User: What is the target, and where does the binder sit?

Model: It is an anti-sigma F factor antagonist from an unclassified Bacillota bacterium. The binder, a nanobody, sits against a mostly helical surface with adjoining loops. Every structure and binding outcome here is computed, and none is measured.

User: Here are the sequences, numbered sequentially rather than by an antibody scheme.

Target: MPKACFLKEDALQERTFRLDATSSANASGGDKLKVQTRKVGASLVVRLSGELDLATAEIFRRTVDAQLAKDGCSNLILVLKNVTFIDSSGIGAILGRYRLIRERQGRVIATGLRPAVRRVLEMSGVLRVVETAETEQQALESL

Starting nanobody: QVQLQESGGGLVQPGGSLRLSCAASGTTFSLLAMGWYRQAPGKERELVASIFIAGYTEYAESVEGRFTISRDNVKNTLYLQMNSLKPEDTAMYYCRDFVYDSWGQGTQVTVSS

A model of the two together, with the target as the first chain:
Amino acid sequence: MPKACFLKEDALQERTFRLDATSSANASGGDKLKVQTRKVGASLVVRLSGELDLATAEIFRRTVDAQLAKDGCSNLILVLKNVTFIDSSGIGAILGRYRLIRERQGRVIATGLRPAVRRVLEMSGVLRVVETAETEQQALESL
Amino acid sequence: QVQLQESGGGLVQPGGSLRLSCAASGTTFSLLAMGWYRQAPGKERELVASIFIAGYTEYAESVEGRFTISRDNVKNTLYLQMNSLKPEDTAMYYCRDFVYDSWGQGTQVTVSS
Repeated sequence: MPKACFLKEDALQERTFRLDATSSANASGGDKLKVQTRKVGASLVVRLSGELDLATAEIFRRTVDAQLAKDGCSNLILVLKNVTFIDSSGIGAILGRYRLIRERQGRVIATGLRPAVRRVLEMSGVLRVVETAETEQQALESL
Repeated sequence: QVQLQESGGGLVQPGGSLRLSCAASGTTFSLLAMGWYRQAPGKERELVASIFIAGYTEYAESVEGRFTISRDNVKNTLYLQMNSLKPEDTAMYYCRDFVYDSWGQGTQVTVSS
């Protein structure tokens, strides 16, 4: 992981917990990212645990895209409470999914943002287009 | 469906400068999140600089203060201004669009006396 990533520089000042990735039925990001998905109505709920970076972004992209194609969901809820690190590749992967959902006239909502991750998403401009909610249930209720 | 083409690499002496360009073409284009990577022989590809929607930029520690990433949304072009070049900057440089997960073919930068 590059030290130039803005989360990496701040991570020297924060307690960062790496979670061993355990693949769900649909995805594995090696030992650094776990991706779990479930359909709730017209929404795809994607729960991420671990680090979303160059090494793991492809697993996230692949898993989400396959489920969107399979289930026809028009909304996406990203549950990020267990995401400890995100870099440029992760930001791009989220924005790419935002573009796909907007093509379906849907909304993308992120929940459970830890302070460091929220700051990254705010500074990068992601939160200009991805909405936030405190909890997964609140996100579902807003749709 | 973004196609990326780098240019501007070459041979330069230590202390010199180069400006890399990455021309983007394809469907909808706004340069939402773009970056430059480099790969030296025998090493893994590493992020050099990135630029995001709000104009926020990020640099590798080894290039901060010497390199500047920028973009021109009218020309659909990403740039990397590289100043005070060192032999350790020798690498193939790649442009990447993070949103479409697209890579260019690369442009070689060689810094040697």

Each variant is compared with the incumbent, the best design so far. What does changing the binder's tyrosine 100 to phenylalanine do?

Model: Tyr100, in CDR3, rests against the target's Arg99. Predicted binding is unchanged. The pose shifts, with Phe100 and now the binder's Leu32 touching Arg99, so the hydroxyl seems dispensable.

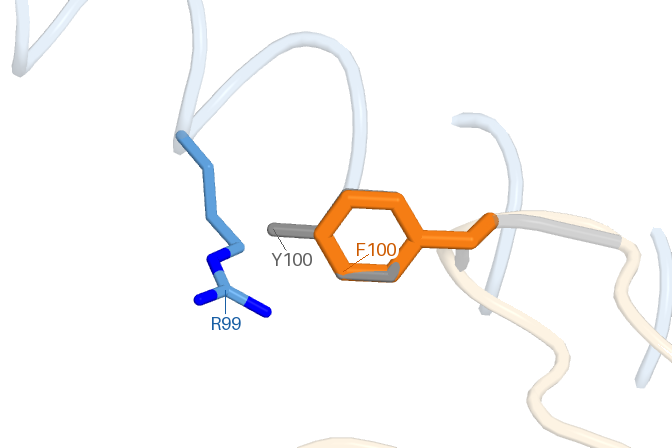
Tyrosine 100 to phenylalanine beside target Arg99, old binder overlaid on the new pose, with the old side chain gray, the new orange and target residues blue. Throughout, dashed lines are the polar contacts of just the one model drawn; a bond that most other predictions lack is treated as absent in the text.

User: And isoleucine 53 to tryptophan?

Model: Ile53, in CDR2, touches the target's Leu95 and Gly125. The variant ranks about level. In a shifted pose, Trp53 meets target Arg128 and Val129 instead, and binder Val99 reaches target Gly96, apparently an even trade.

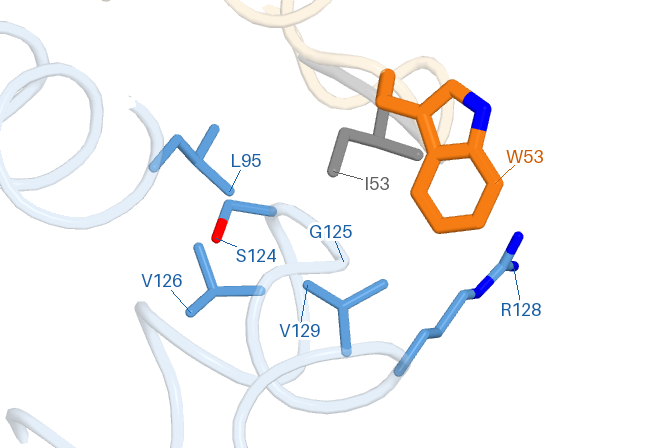
Isoleucine 53 to tryptophan, with target Leu95, Gly125, Arg128 and Val129.

User: What about arginine 96 to serine?

Model: Arg96, in CDR3, hydrogen-bonds to the target's Ser89. The variant ranks lower and has no reliable placement on the target. Serine is probably too short to supply that bond.

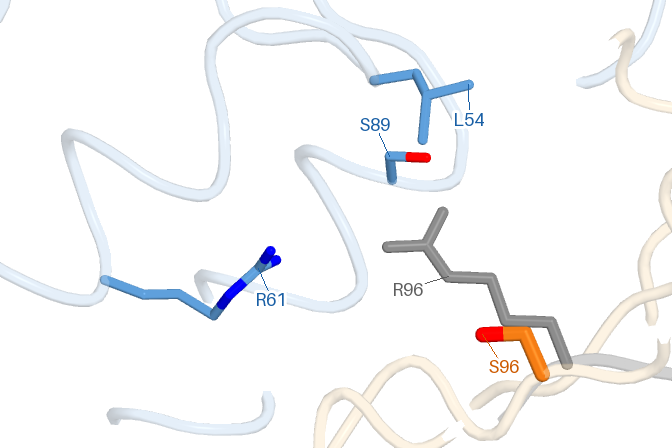
Arginine 96 to serine, with target Leu54, Arg61 and Ser89.

User: Phenylalanine 98 to isoleucine?

Model: This CDR3 ring lies against the target's Ser88. The modelled interface deteriorates, although Ile98 touches both Ser88 and Gly92, and binder Tyr37 gains a hydrogen bond to Ser88. The contacts don't explain the loss; perhaps a flat ring fits better than a branched chain.

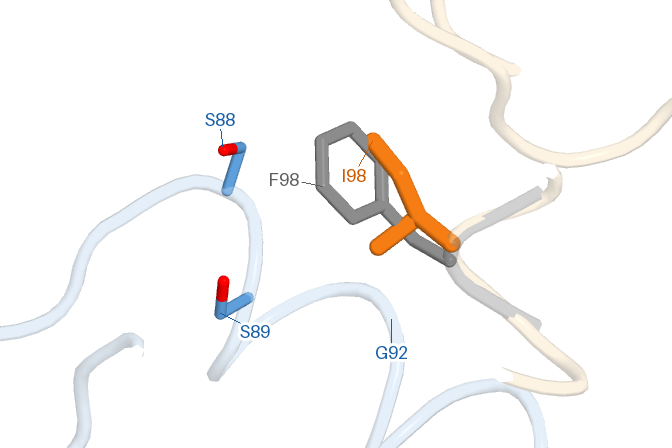
Phenylalanine 98 to isoleucine, with target Ser88, Ser89 and Gly92.

User: How does phenylalanine 52 to asparagine fare?

Model: Phe52, in CDR2, nestles among the target's Phe6, Ser88, Ile91 and Ser124. Predicted binding is sharply reduced, and no dependable pose emerges. A small polar amide likely cannot replace the ring's hydrophobic contact.

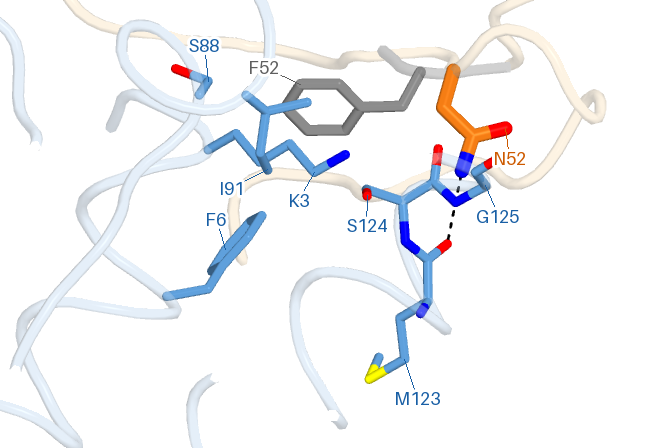
Phenylalanine 52 to asparagine, with target Phe6, Ser88, Ile91 and Ser124.

User: And phenylalanine 52 to tyrosine?

Model: Starting from those same Phe52 contacts, the ranking holds steady. The binder shifts, and Tyr52 loses the target's Phe6 but keeps Ser88, Ile91 and Ser124. Retaining the ring appears sufficient.

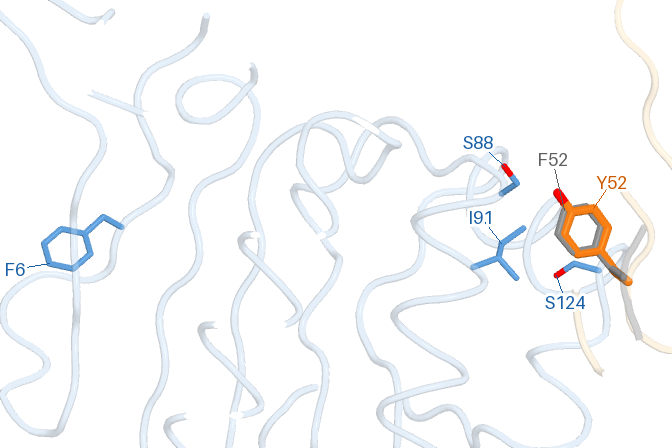
Phenylalanine 52 to tyrosine, with target Phe6, Ser88, Ile91 and Ser124.

User: Tyrosine 59 to isoleucine?

Model: Tyr59, in CDR2, has no consistent contact with the target. The variant ranks much the same. The pose moves, but Ile59 is equally unengaged, which probably explains the indifference.

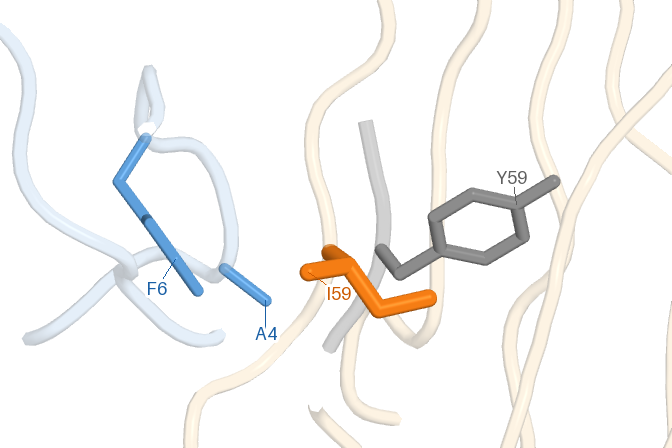
Tyrosine 59 to isoleucine, with target Ala4 and Phe6.

User: What happens with tyrosine 100 to aspartate?

Model: This replaces the ring lying against the target's Arg99. The modelled interface improves, and the variant becomes the incumbent. The pose shifts and Asp100 makes no lasting contact, so contacts don't explain the gain. A negative charge near Arg99 may help.

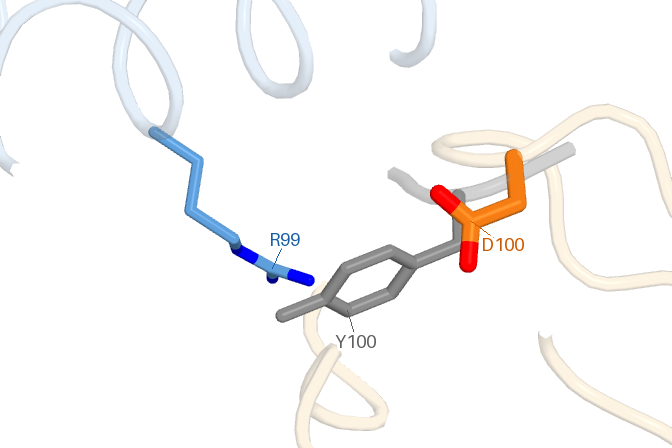
Tyrosine 100 to aspartate, with target Arg99.

User: With Asp100 in place, what about tyrosine 56 to phenylalanine?

Model: Tyr56, in CDR2, now touches the target's Met123 and Ser124. Predicted binding stays about the same. Phe56 keeps only Met123 as the binder shifts, suggesting the hydroxyl adds little.

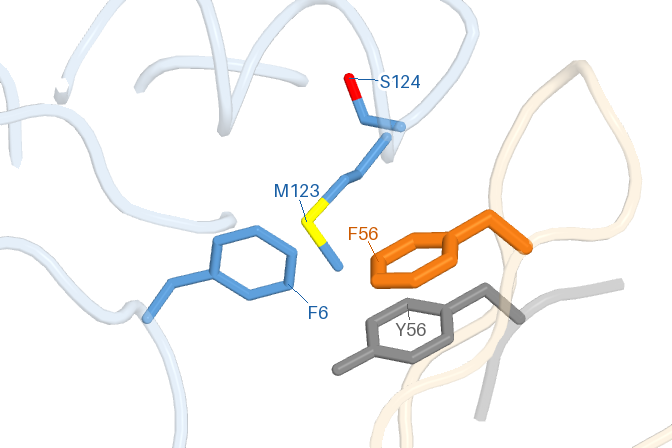
Tyrosine 56 to phenylalanine, with target Phe6, Met123 and Ser124.

User: Phenylalanine 29 to leucine?

Model: In the incumbent, this CDR1 residue leans on the target's Arg99. The ranking hardly moves. Leu29 has no stable contact, and binder Ile53 loses a backbone hydrogen bond to target Ser124. Neither interaction seems decisive here.

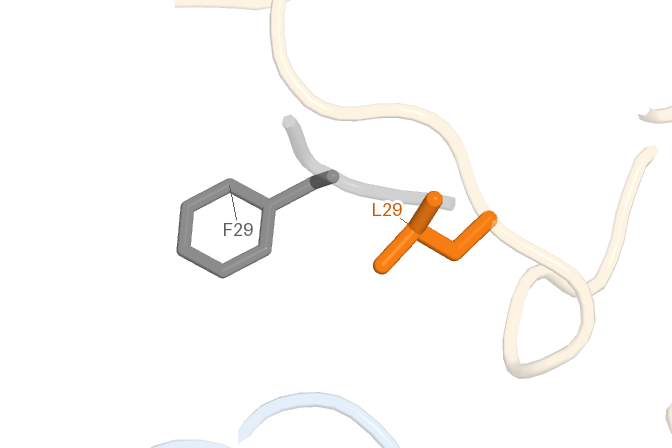
Phenylalanine 29 to leucine, old binder overlaid on the new pose, with no target residue near enough to draw.

User: How about phenylalanine 52 to leucine?

Model: Phe52 now contacts the target's Ser88, Ile91 and Ser124. The variant ranks alongside the incumbent. Leu52 retains only Ser124 in a shifted pose. Taken with asparagine and tyrosine, this suggests hydrophobic bulk matters more than aromaticity.

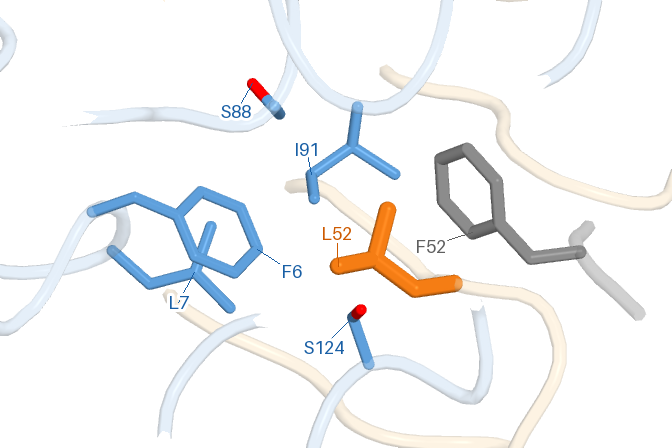
Phenylalanine 52 to leucine, with target Phe6, Ser88, Ile91 and Ser124.

User: Isoleucine 53 to threonine?

Model: Ile53 touches the target's Leu95 and Gly125, and its backbone hydrogen-bonds to that of Ser124. Predicted binding is essentially unchanged. The pose moves, and Thr53 only grazes Ser124. Since tryptophan is also tolerated, this side chain probably contributes little.

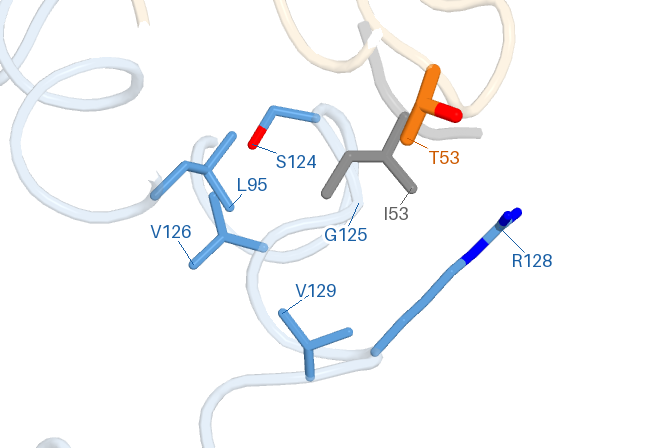
Isoleucine 53 to threonine, with target Leu95, Ser124 and Gly125.

User: What does alanine 54 to serine do?

Model: Ala54, in CDR2, just brushes the target's Met123, Ser124, Gly125 and Arg128. The variant ranks higher and takes over as incumbent. In the adjusted pose, Ser54 hydrogen-bonds to the backbone of Met123 and Ser124, sits against Ser124, and forms a backbone-to-backbone bond with it too. A small hydroxyl likely suits the exposed backbone where this target helix ends.

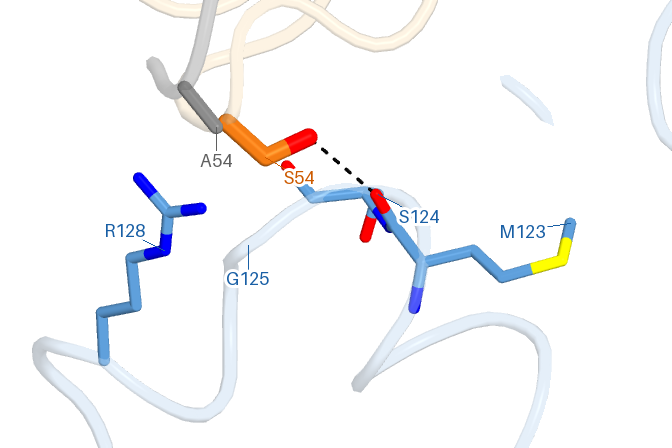
Alanine 54 to serine, with target Met123, Ser124, Gly125 and Arg128.

User: And tyrosine 56 to tryptophan?

Model: With Ser54 present, Tyr56 touches only the target's Met123. Predicted binding is improved, so this mutation is carried forward too. The pose shifts, and Trp56 covers both Met123 and Ser124. Its broader ring probably buries more surface than tyrosine or phenylalanine can.

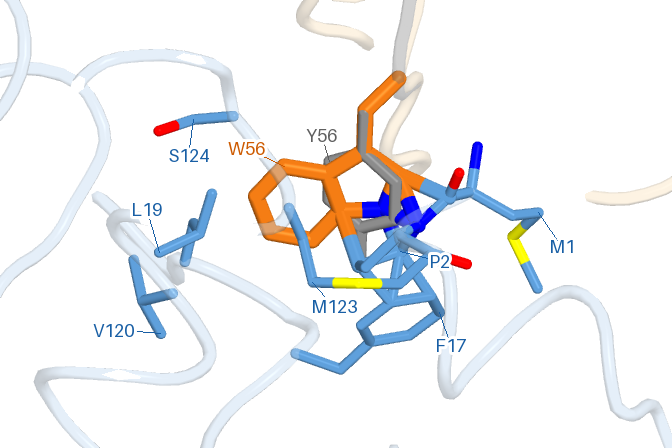
Tyrosine 56 to tryptophan, old binder overlaid on the new pose, with target Val120, Met123 and Ser124.

User: What about arginine 96 to serine on this incumbent?

Model: Arg96 still hydrogen-bonds to the target's Ser89, while lying near the like-charged Arg61. The variant ranks worse. The binder shifts and Ser96 has no regular partner. Arginine's reach to Ser89 apparently outweighs any repulsion.

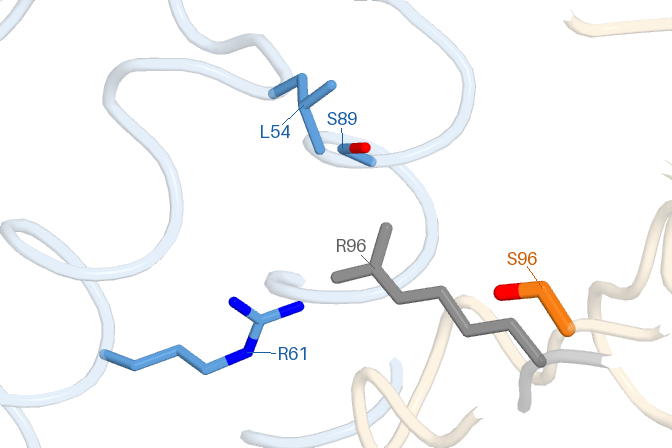
Arginine 96 to serine, with target Leu54, Arg61 and Ser89.

User: Valine 99 to glutamine?

Model: The binder's Val99, in CDR3, sits against the target's Leu95. The modelled interface deteriorates greatly. Gln99 touches Leu95 and Gly96 in a shifted pose, and binder Asp101 is no longer close to the like-charged target Glu58. Neither change looks harmful in itself, but a longer, polar side chain may fit this nonpolar spot poorly.

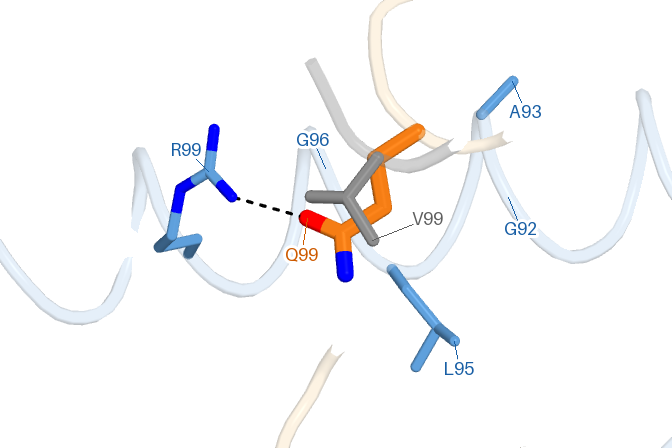
Valine 99 to glutamine, with target Gly92, Leu95 and Gly96.

User: And the binder's glutamate 58 to tryptophan?

Model: This CDR2 residue makes only glancing contact with the target's Pro2. Predicted binding shows no real change, so the incumbent stays. Trp58 hydrogen-bonds to the backbone of target Phe17 and touches Leu19 and Asp20. Those contacts lie in the target's N-terminal stretch, which may be too flexible to offer much.

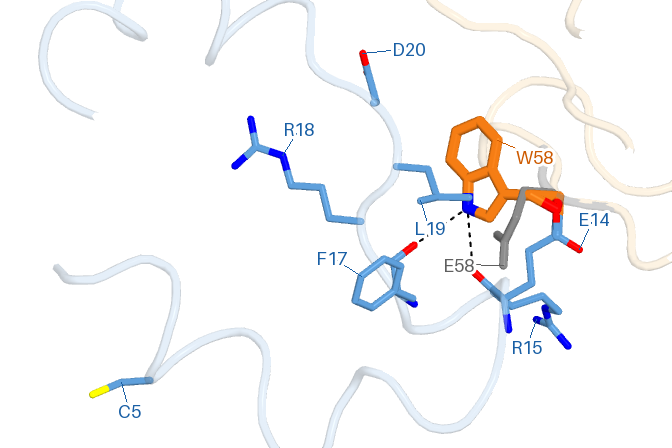
Glutamate 58 to tryptophan, with target Phe17, Leu19 and Asp20.

User: Which design is best overall?

Model: The one combining tyrosine 100 to aspartate, alanine 54 to serine and tyrosine 56 to tryptophan. It ranks far better than the start, and its interface is confidently predicted.

Final nanobody: QVQLQESGGGLVQPGGSLRLSCAASGTTFSLLAMGWYRQAPGKERELVASIFISGWTEYAESVEGRFTISRDNVKNTLYLQMNSLKPEDTAMYYCRDFVDDSWGQGTQVTVSS

In this model Asp100 forms a salt bridge with the target's Arg99, which binder Thr28 also hydrogen-bonds to. Binder Asp101 keeps its original salt bridge with target Arg61, and the framework's Tyr37 touches target Ala21.

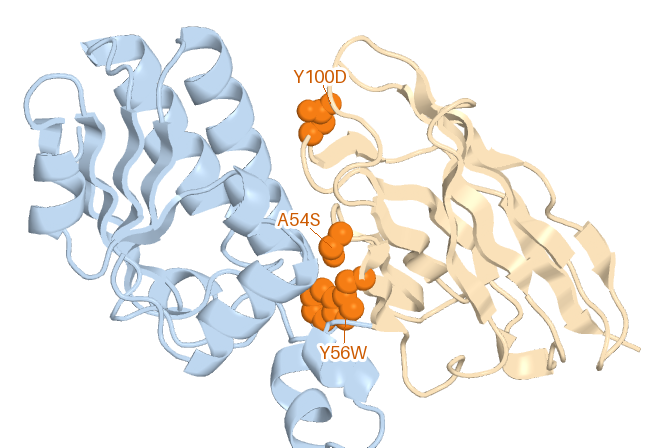
The whole final complex, target pale blue and binder pale orange, with side chains that differ from the start as orange spheres.

User: So what does this target want from a binder?

Model: In CDR2, the predictions favor a sizeable hydrophobic or aromatic residue at 52, facing the target's Ser88, Ile91 and Ser124. They also favor a small hydrogen-bonding serine at 54 and a broad tryptophan at 56, both engaging target Met123 and Ser124.

In CDR3, they favor a long arginine at 96 to reach target Ser89, phenylalanine at 98 against Ser88, a compact nonpolar valine at 99 against Leu95, and an acidic residue at 100 near Arg99.

Binder positions 29, 53, 58 and 59 tolerate the substitutions tried, without predicted gain. The mutations to avoid are polar amides at 52 or 99, serine at 96 and isoleucine at 98. Extra contacts alone do not ensure a better modelled interface.